Student: Which surface does the binder cover? The target is bacterial large ribosomal subunit protein bL17: MRHRKAGRKFGRRTNPRKNLFRNLAVSLILHERMTTTLAKAKTIQPIVERLVTLAREDTDHHRRLAWAQLGDQRAVAKLFDVIAPRFVGQPGGYTRIYRIGQRRGDGAPLALIEFVA
The starting antibody Fv is: VH: DVQLQESGPSLVKPSQTLSLTCSVTGDSIKSYSWSWIRKFPGNRLEYMGFVNRRGSAVYNPSLKSRISITRDTSKNQYYLDLNSVTTEDTATYYCANFLGVYWGQGTLVTVSA VL: DIVLTQSPATLSVTPGNSVSLSCRASQSVGHSLHWYQQKSHESPRLLIKYVSERVSGIPSRFSGSGSGTDFTLSINSVETEDFGMYFCQQFFNFIPTFGGGTKLEIK

Co-folded model of the target and the binder:
Amino acid sequence: MRHRKAGRKFGRRTNPRKNLFRNLAVSLILHERMTTTLAKAKTIQPIVERLVTLAREDTDHHRRLAWAQLGDQRAVAKLFDVIAPRFVGQPGGYTRIYRIGQRRGDGAPLALIEFVA
Amino acid sequence: DVQLQESGPSLVKPSQTLSLTCSVTGDSIKSYSWSWIRKFPGNRLEYMGFVNRRGSAVYNPSLKSRISITRDTSKNQYYLDLNSVTTEDTATYYCANFLGVYWGQGTLVTVSA
Amino acid sequence: DIVLTQSPATLSVTPGNSVSLSCRASQSVGHSLHWYQQKSHESPRLLIKYVSERVSGIPSRFSGSGSGTDFTLSINSVETEDFGMYFCQQFFNFIPTFGGGTKLEIK
């Protein structure tokens, strides 16, 4: 009986939920604000804020770590060259979430998440 | 307090390379990204490019084939080289930090035969 | 590239009157828009950062507003020292482009 190696061998896609949050983080970095469900906003907020903290020191190592999390070269470049420089001297609080209503149909709470500067 | 000062020639002949230096005092050049900006005789500002905190440069695409921005952290200076200049490159050149809080006084560079 | 269009190109005003200067972006720049003043023979001076945040030392008669693609610099009760060039600049993209400027001059 062969052991199942699906997902362990190579090229097994990451968990669909990880891909979702990676794509949301990339979108927030590239567009700097977005509307999504409150749950999704609360989940990506700490991910993106840790990335801003990482980008406060700009080294090749830190850029490689950010690329590993984002998988998008434009987002990494924008994070380091454009977004992080705005927060010199500020150790946190880089984003803000606003509740903006509920989605029609299922009533899921909607939120706006954005960089504060 | 951070201060910036441009230096270099005020007259450059066509086809030569315009080379400018920005000297930074009051903080380490590693603390910020640093820009070159020029103002043409018609009051139009053009952002030329910047060198980031890693020492890599990002250029305005309109200048990419002719421009180089570099830095020397031991001298706390960064540099502009603009190749193959024409009279259309006559402008006042400013150094500034990326966010535009600190500016040099500007230096007029005339490109003339 | 993000293009910033400023209007009017020239604005003539009698001191004491109020004015508004327009900056329109070719695509949304969020809150990443700054306003500069440049007087003759001086370097640009940052007035308003991030749309509406007045820089320390800038008189309260200067204010900024707008979002997305449409932005306004307002100067209430213009003083003689306010005449000069005004530029908007976006910091949304890697190349922070400038608008073409508005010249504020005495009427």

Tutor: A largely helical surface, with neighbouring loops and the C-terminus. H: and L: mark the antibody's heavy and light chains, each numbered sequentially, and target residues have no prefix. The heavy chain covers the region around D58 and D81, while the light chain extends to H31, R86 and A117. All structures and outcomes here are computed, so real binding may differ.

Student: What happens with F to L at position H:50, Y to H at L:50 and F to S at L:92?

Tutor: Predicted binding is greatly reduced. Originally H:F50 rests against D81, L:Y50 against R86 and A117, and L:F92 against H31 and E32. Shrinking these aromatics may remove too much packing, but the candidate has no reliable pose to confirm it.

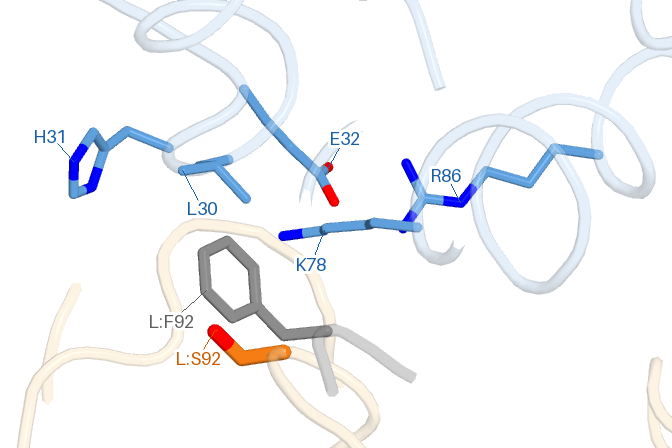
F to S at L:92, overlaid on the earlier pose near H31 and E32, with old side chains gray, new ones orange and target residues blue. In every panel, a dashed line is a polar contact in that particular model; the text follows the consensus of the predictions, so the two can differ.

Student: And R to S at L:54, with F to L at both L:92 and L:94?

Tutor: These swaps are predicted to be tolerated, without displacing the start as the current lead. L:54 makes no lasting contact either way. In CDR-L3, L:L92 preserves the packing and a backbone hydrogen bond to K78, while L:L94 keeps A77 and D81 but releases K78 and V82. Elsewhere, L:E53 reaches A117 and L:F91 loses its backbone bond to R86. Leucine seems hydrophobic enough to replace both rings.

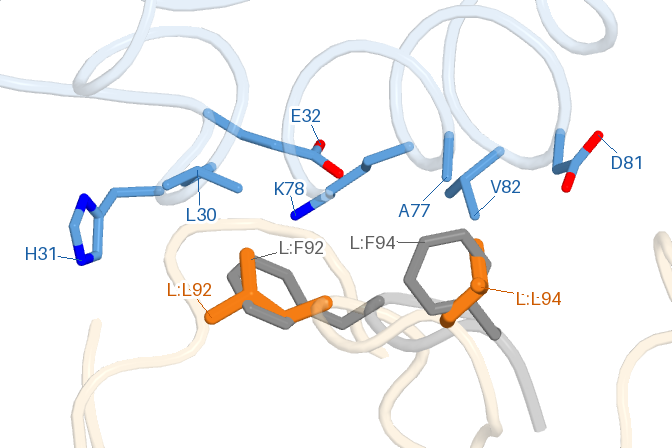
F to L at L:92 and L:94, with H31, E32, A77 and D81.

Student: What about N to E at H:52 and R to K at H:53?

Tutor: That is a large predicted loss, with no trustworthy pose. In CDR-H2, H:N52 hydrogen-bonds to D81, which glutamate might repel. H:R53 lies against D58 and bonds to the backbone of A55, R56 and F80, a network that lysine probably cannot span without arginine's broad guanidinium group.

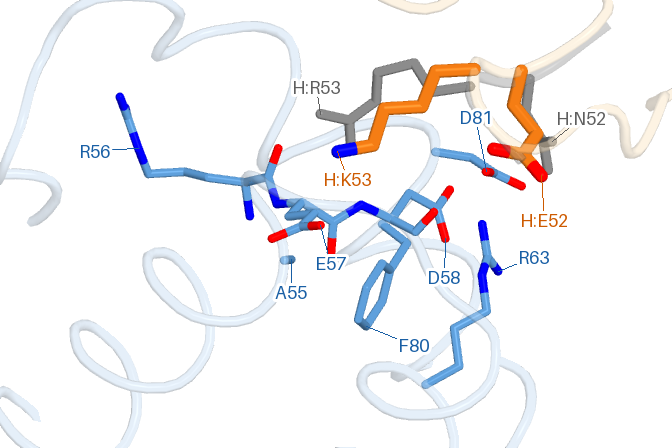
N to E at H:52 and R to K at H:53, overlaid on the earlier pose near A55, R56, F80 and D81.

Student: Suppose R to K at H:53 comes with N to P at L:93?

Tutor: The pair is predicted to destabilize the complex severely, leaving its geometry uncertain. L:N93 only grazes V82, so suspicion falls again on losing the arginine, though proline could also distort CDR-L3.

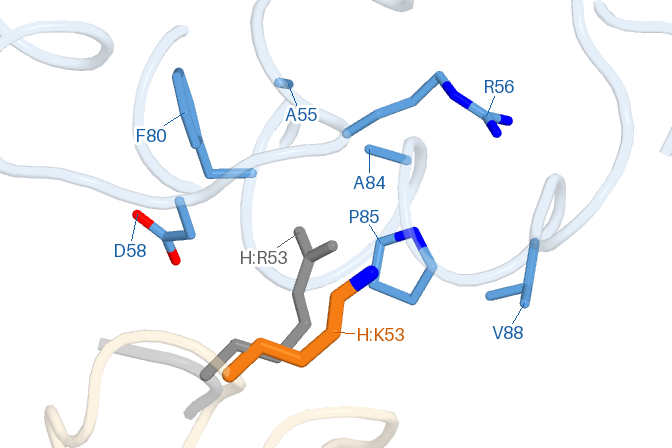
R to K at H:53, overlaid on the earlier pose beside A55, R56 and F80.

Student: How about F to Y at L:92 and F to H at L:94?

Tutor: Predicted binding is sharply reduced, and no dependable pose emerges. Both phenylalanines pack against the target, around H31 and A77 respectively. Since leucines serve there, the added polar groups may be the difficulty.

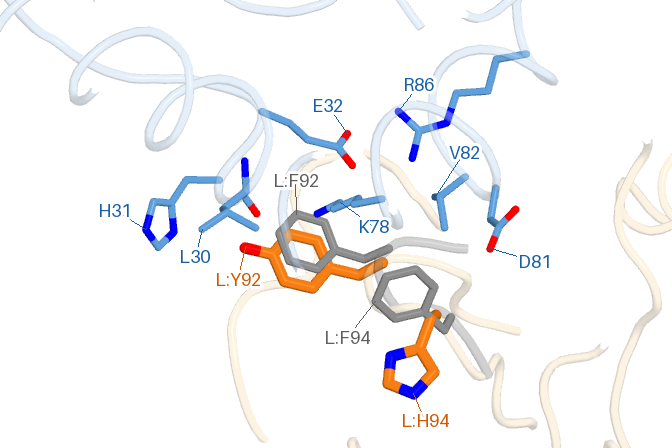
F to Y at L:92 and F to H at L:94, overlaid on the earlier pose near H31, E32, K78 and D81.

Student: Take R to Y at H:54, F to M at H:98 and F to N at L:92.

Tutor: They are predicted to be very damaging. Tyrosine cannot reproduce the salt bridge from H:R54 to D60, and the other swaps remove rings that cover V82 and H31. With the new pose unresolved, I cannot divide the blame.

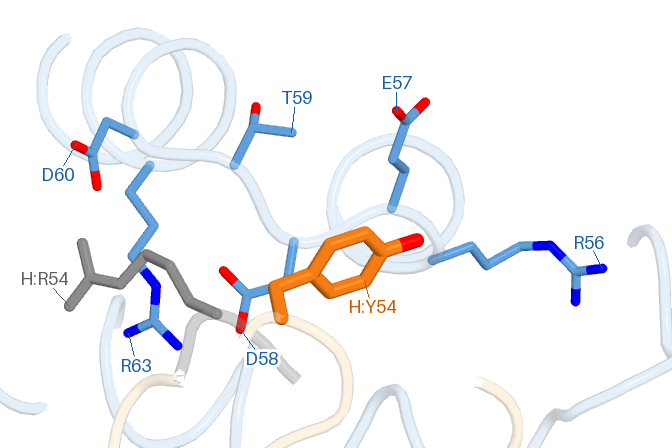
R to Y at H:54, overlaid on the earlier pose near D60 and R63.

Student: What follows from N to Y at H:52, R to P at H:54 and F to M at L:94?

Tutor: A steep predicted loss, without a credible pose. Tyrosine may crowd D81 where asparagine bonds to it, and proline gives up the charge facing D60. Those swaps obscure whether methionine suits the patch around A77.

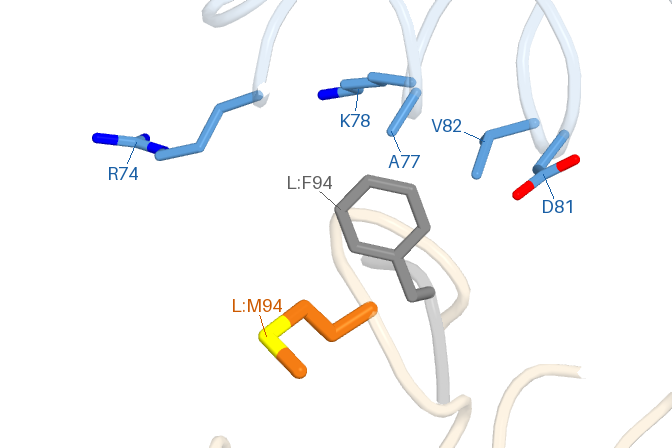
F to M at L:94, overlaid on the earlier pose beside A77, K78, D81 and V82.

Student: And Y to S at L:50 with F to D at L:92?

Tutor: This candidate is predicted to diminish binding. L:S50 keeps A117 but loses R86. L:D92 retains the backbone bond and adds a salt bridge to K78, yet gives up the packing on H31 and E32 and puts its charge near acidic E32. The new bridge apparently cannot cover those costs.

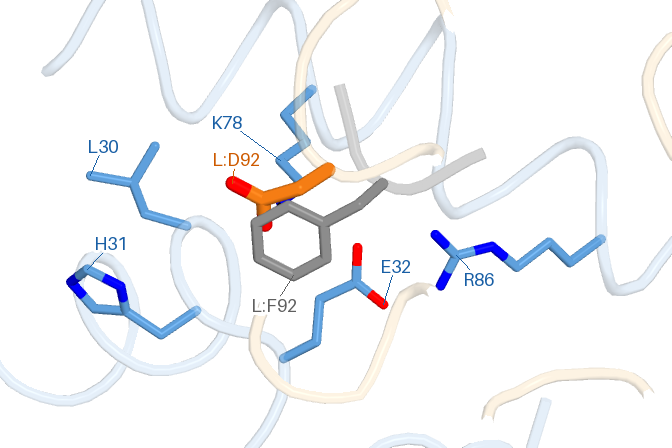
F to D at L:92, among H31, E32 and K78.

Student: What of N to G at H:52, R to K at H:54 and F to M at L:91?

Tutor: Predicted binding is heavily reduced, and the pose is unreliable. Glycine has no side chain to bond with D81, making it a plausible culprit. Lysine could in principle still pair with D60, and L:91 bonds to R86 through its backbone, which methionine shares.

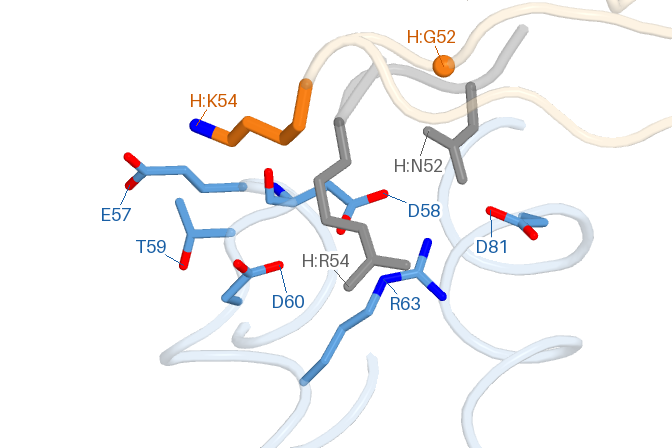
N to G at H:52 and R to K at H:54, overlaid on the earlier pose near D60 and D81.

Student: Consider Y to H at L:50 and F to W at L:94.

Tutor: Together they are predicted to be strongly damaging. L:H50 holds A117 but loses R86, as serine does. L:W94 keeps A77 and D81 while releasing K78 and V82, but so does the tolerated leucine. The contacts therefore do not fully explain so large a drop.

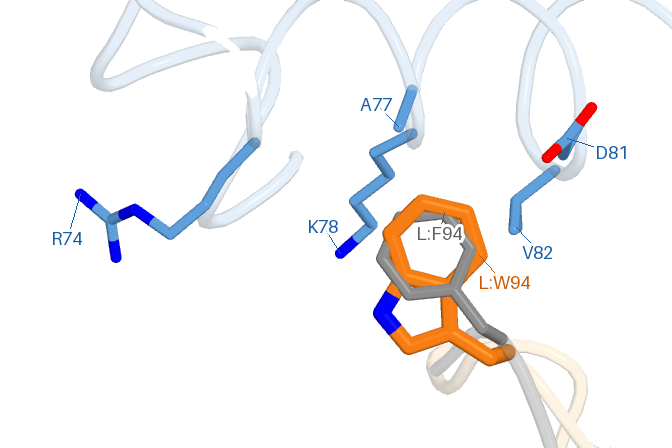
F to W at L:94, beside A77, K78, D81 and V82.

Student: What do G to S at L:30 and E to Q at L:53 do?

Tutor: They are predicted to boost binding, and this candidate becomes the current lead. Neither old residue has a steady contact. Now L:S30 brushes H31, E32 and R33, and L:Q53 brushes V116 and A117, although L:F91 loses its bond to R86. Removing a negative charge near the target's C-terminal carboxylate may help, but either swap could be responsible.

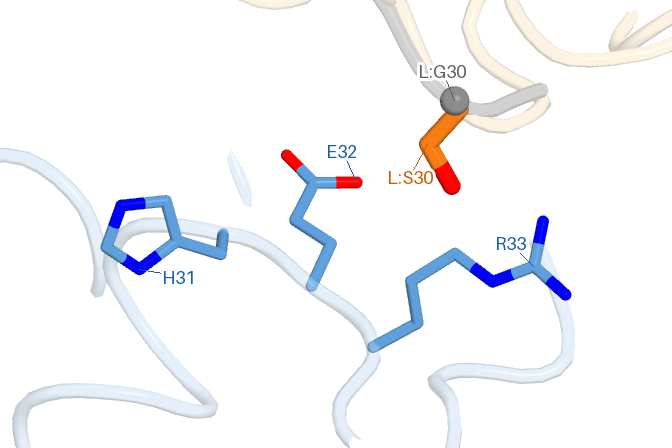
G to S at L:30, near H31, E32 and R33.

Student: From there, what about F to L at L:91, N to D at L:93 and F to L at L:94?

Tutor: Predicted binding is improved, so all three enter the current lead. L:91 trades packing on V82 for the backbone bond to R86, L:93 still only skims V82, and L:L94 narrows its contact to A77 and D81. Smaller hydrophobic side chains may let the loop settle better.

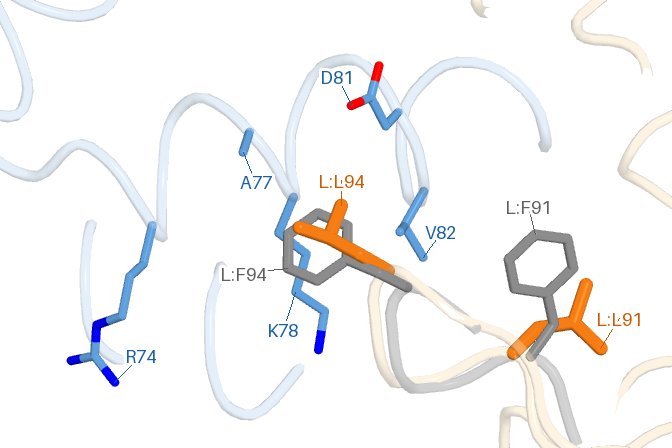
F to L at L:91 and L:94, with A77, D81 and V82.

Student: How do R to Q at H:53, R to H at H:54 and L to H at L:91 fare?

Tutor: They are predicted to destabilize the complex. H:Q53 loses the backbone network and merely grazes R56 and D58. H:H54 escapes the like charge of R63 and lies along D58, T59 and D60, but holds D60 by a hydrogen bond instead of a salt bridge. L:H91 exchanges the R86 bond for V82 packing, and H:F98 gains P85. The added packing seems a poor substitute for the arginines.

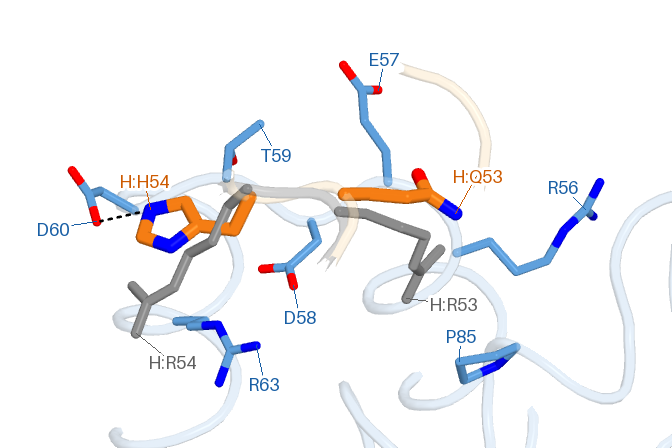
R to Q at H:53 and R to H at H:54, near R56, D58, T59 and D60.

Student: And I to V at H:29, L to Q at H:99 and V to I at L:29?

Tutor: This set is predicted to be advantageous and is carried into the current lead. The contacts do not show why. Neither position 29 steadily touches the target, H:99 in CDR-H3 only brushes P85 and R86 before and after, and L:L91 loses its bond to R86.

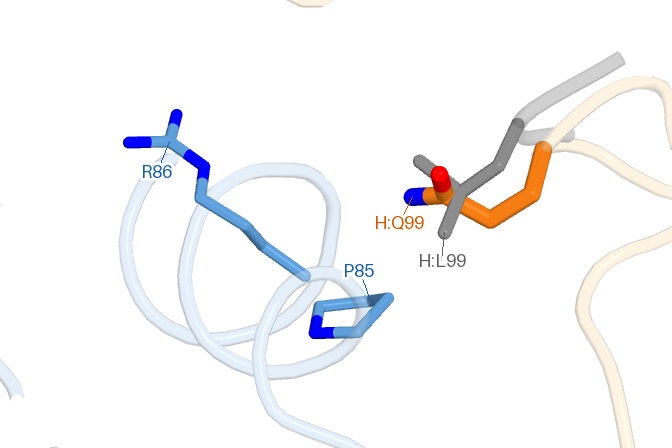
L to Q at H:99, beside P85 and R86.

Student: What happens with R to F at H:53, Q to M at L:53 and F to S at L:92?

Tutor: A major predicted loss, with no convincing pose. In the current lead L:Q53 hydrogen-bonds to the backbone of A117. Neither methionine there nor phenylalanine at H:53 can supply the old side-chain bonds, and serine offers little surface to H31 and E32.

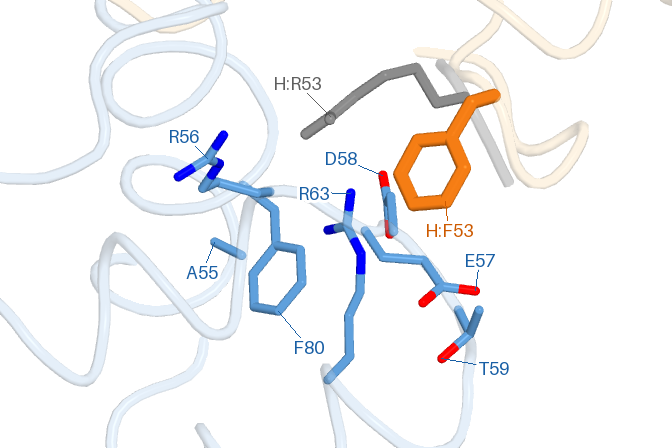
R to F at H:53, overlaid on the earlier pose near A55, R56, D58 and F80.

Student: How about R to Y at H:54 with L to W at L:91?

Tutor: Predicted binding is drastically reduced, and the placement is uncertain. Tyrosine again forfeits the D60 salt bridge, while tryptophan may be too bulky where leucine just reaches V82 and R86.

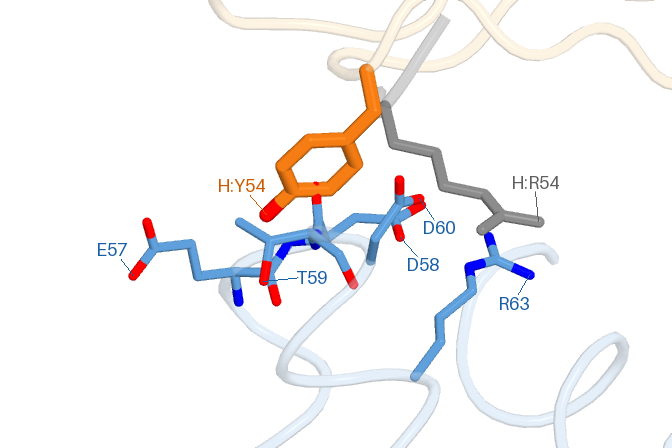
R to Y at H:54, overlaid on the earlier pose beside D58, D60 and R63.

Student: And F to S at H:50, F to D at L:92 and D to L at L:93?

Tutor: These are predicted to diminish binding greatly. H:S50 loses D81, L:L93 leaves V82, and L:D92 again trades packing for a K78 salt bridge next to repulsive E32. New contacts from H:Q99 to V82, L:S30 to E32 and L:H31 to R33 apparently cannot replace the aromatic packing.

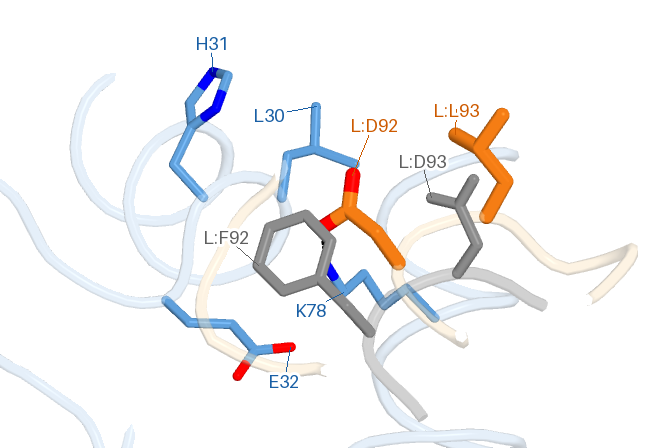
F to D at L:92 and D to L at L:93, with H31, E32 and K78.

Student: Which design comes out best?

Tutor: The current lead, with a confidently modelled interface and a large predicted gain over the start. It carries H:V29, H:Q99, L:I29, L:S30, L:Q53, L:L91, L:D93 and L:L94: VH: DVQLQESGPSLVKPSQTLSLTCSVTGDSVKSYSWSWIRKFPGNRLEYMGFVNRRGSAVYNPSLKSRISITRDTSKNQYYLDLNSVTTEDTATYYCANFQGVYWGQGTLVTVSA VL: DIVLTQSPATLSVTPGNSVSLSCRASQSISHSLHWYQQKSHESPRLLIKYVSQRVSGIPSRFSGSGSGTDFTLSINSVETEDFGMYFCQQLFDLIPTFGGGTKLEIK

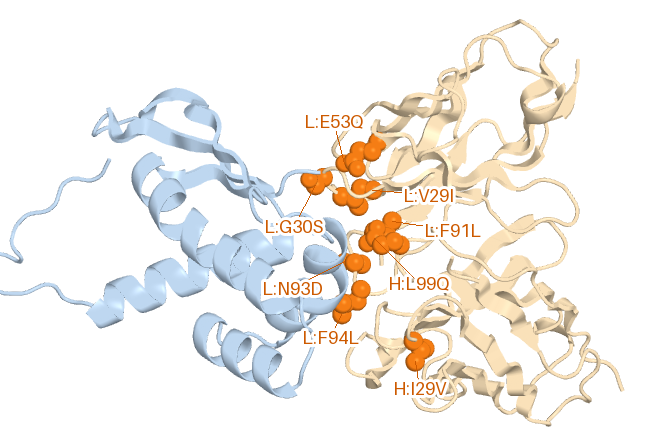
The final complex, with the target pale blue, the binder pale orange and the changed side chains as orange spheres.

Student: So what does this target want from a binder?

Tutor: The predictions favor keeping the CDR-H2 contacts: H:N52 bonding to D81, H:R53 to the backbone of A55, R56 and F80, and H:R54 pairing with D60. They favor aromatic packing from H:F50, H:F98 and L:Y50, and phenylalanine or leucine at L:92 and L:94. Around the rim, neutral polar groups fit, with L:S32 bonding to E32 and R86, and L:Q53 to A117.

They disfavor replacing those arginines, shrinking L:Y50, putting polar or acidic side chains at L:92, and tryptophan at L:91 or L:94. Since every candidate combines swaps, each individual preference remains an inference.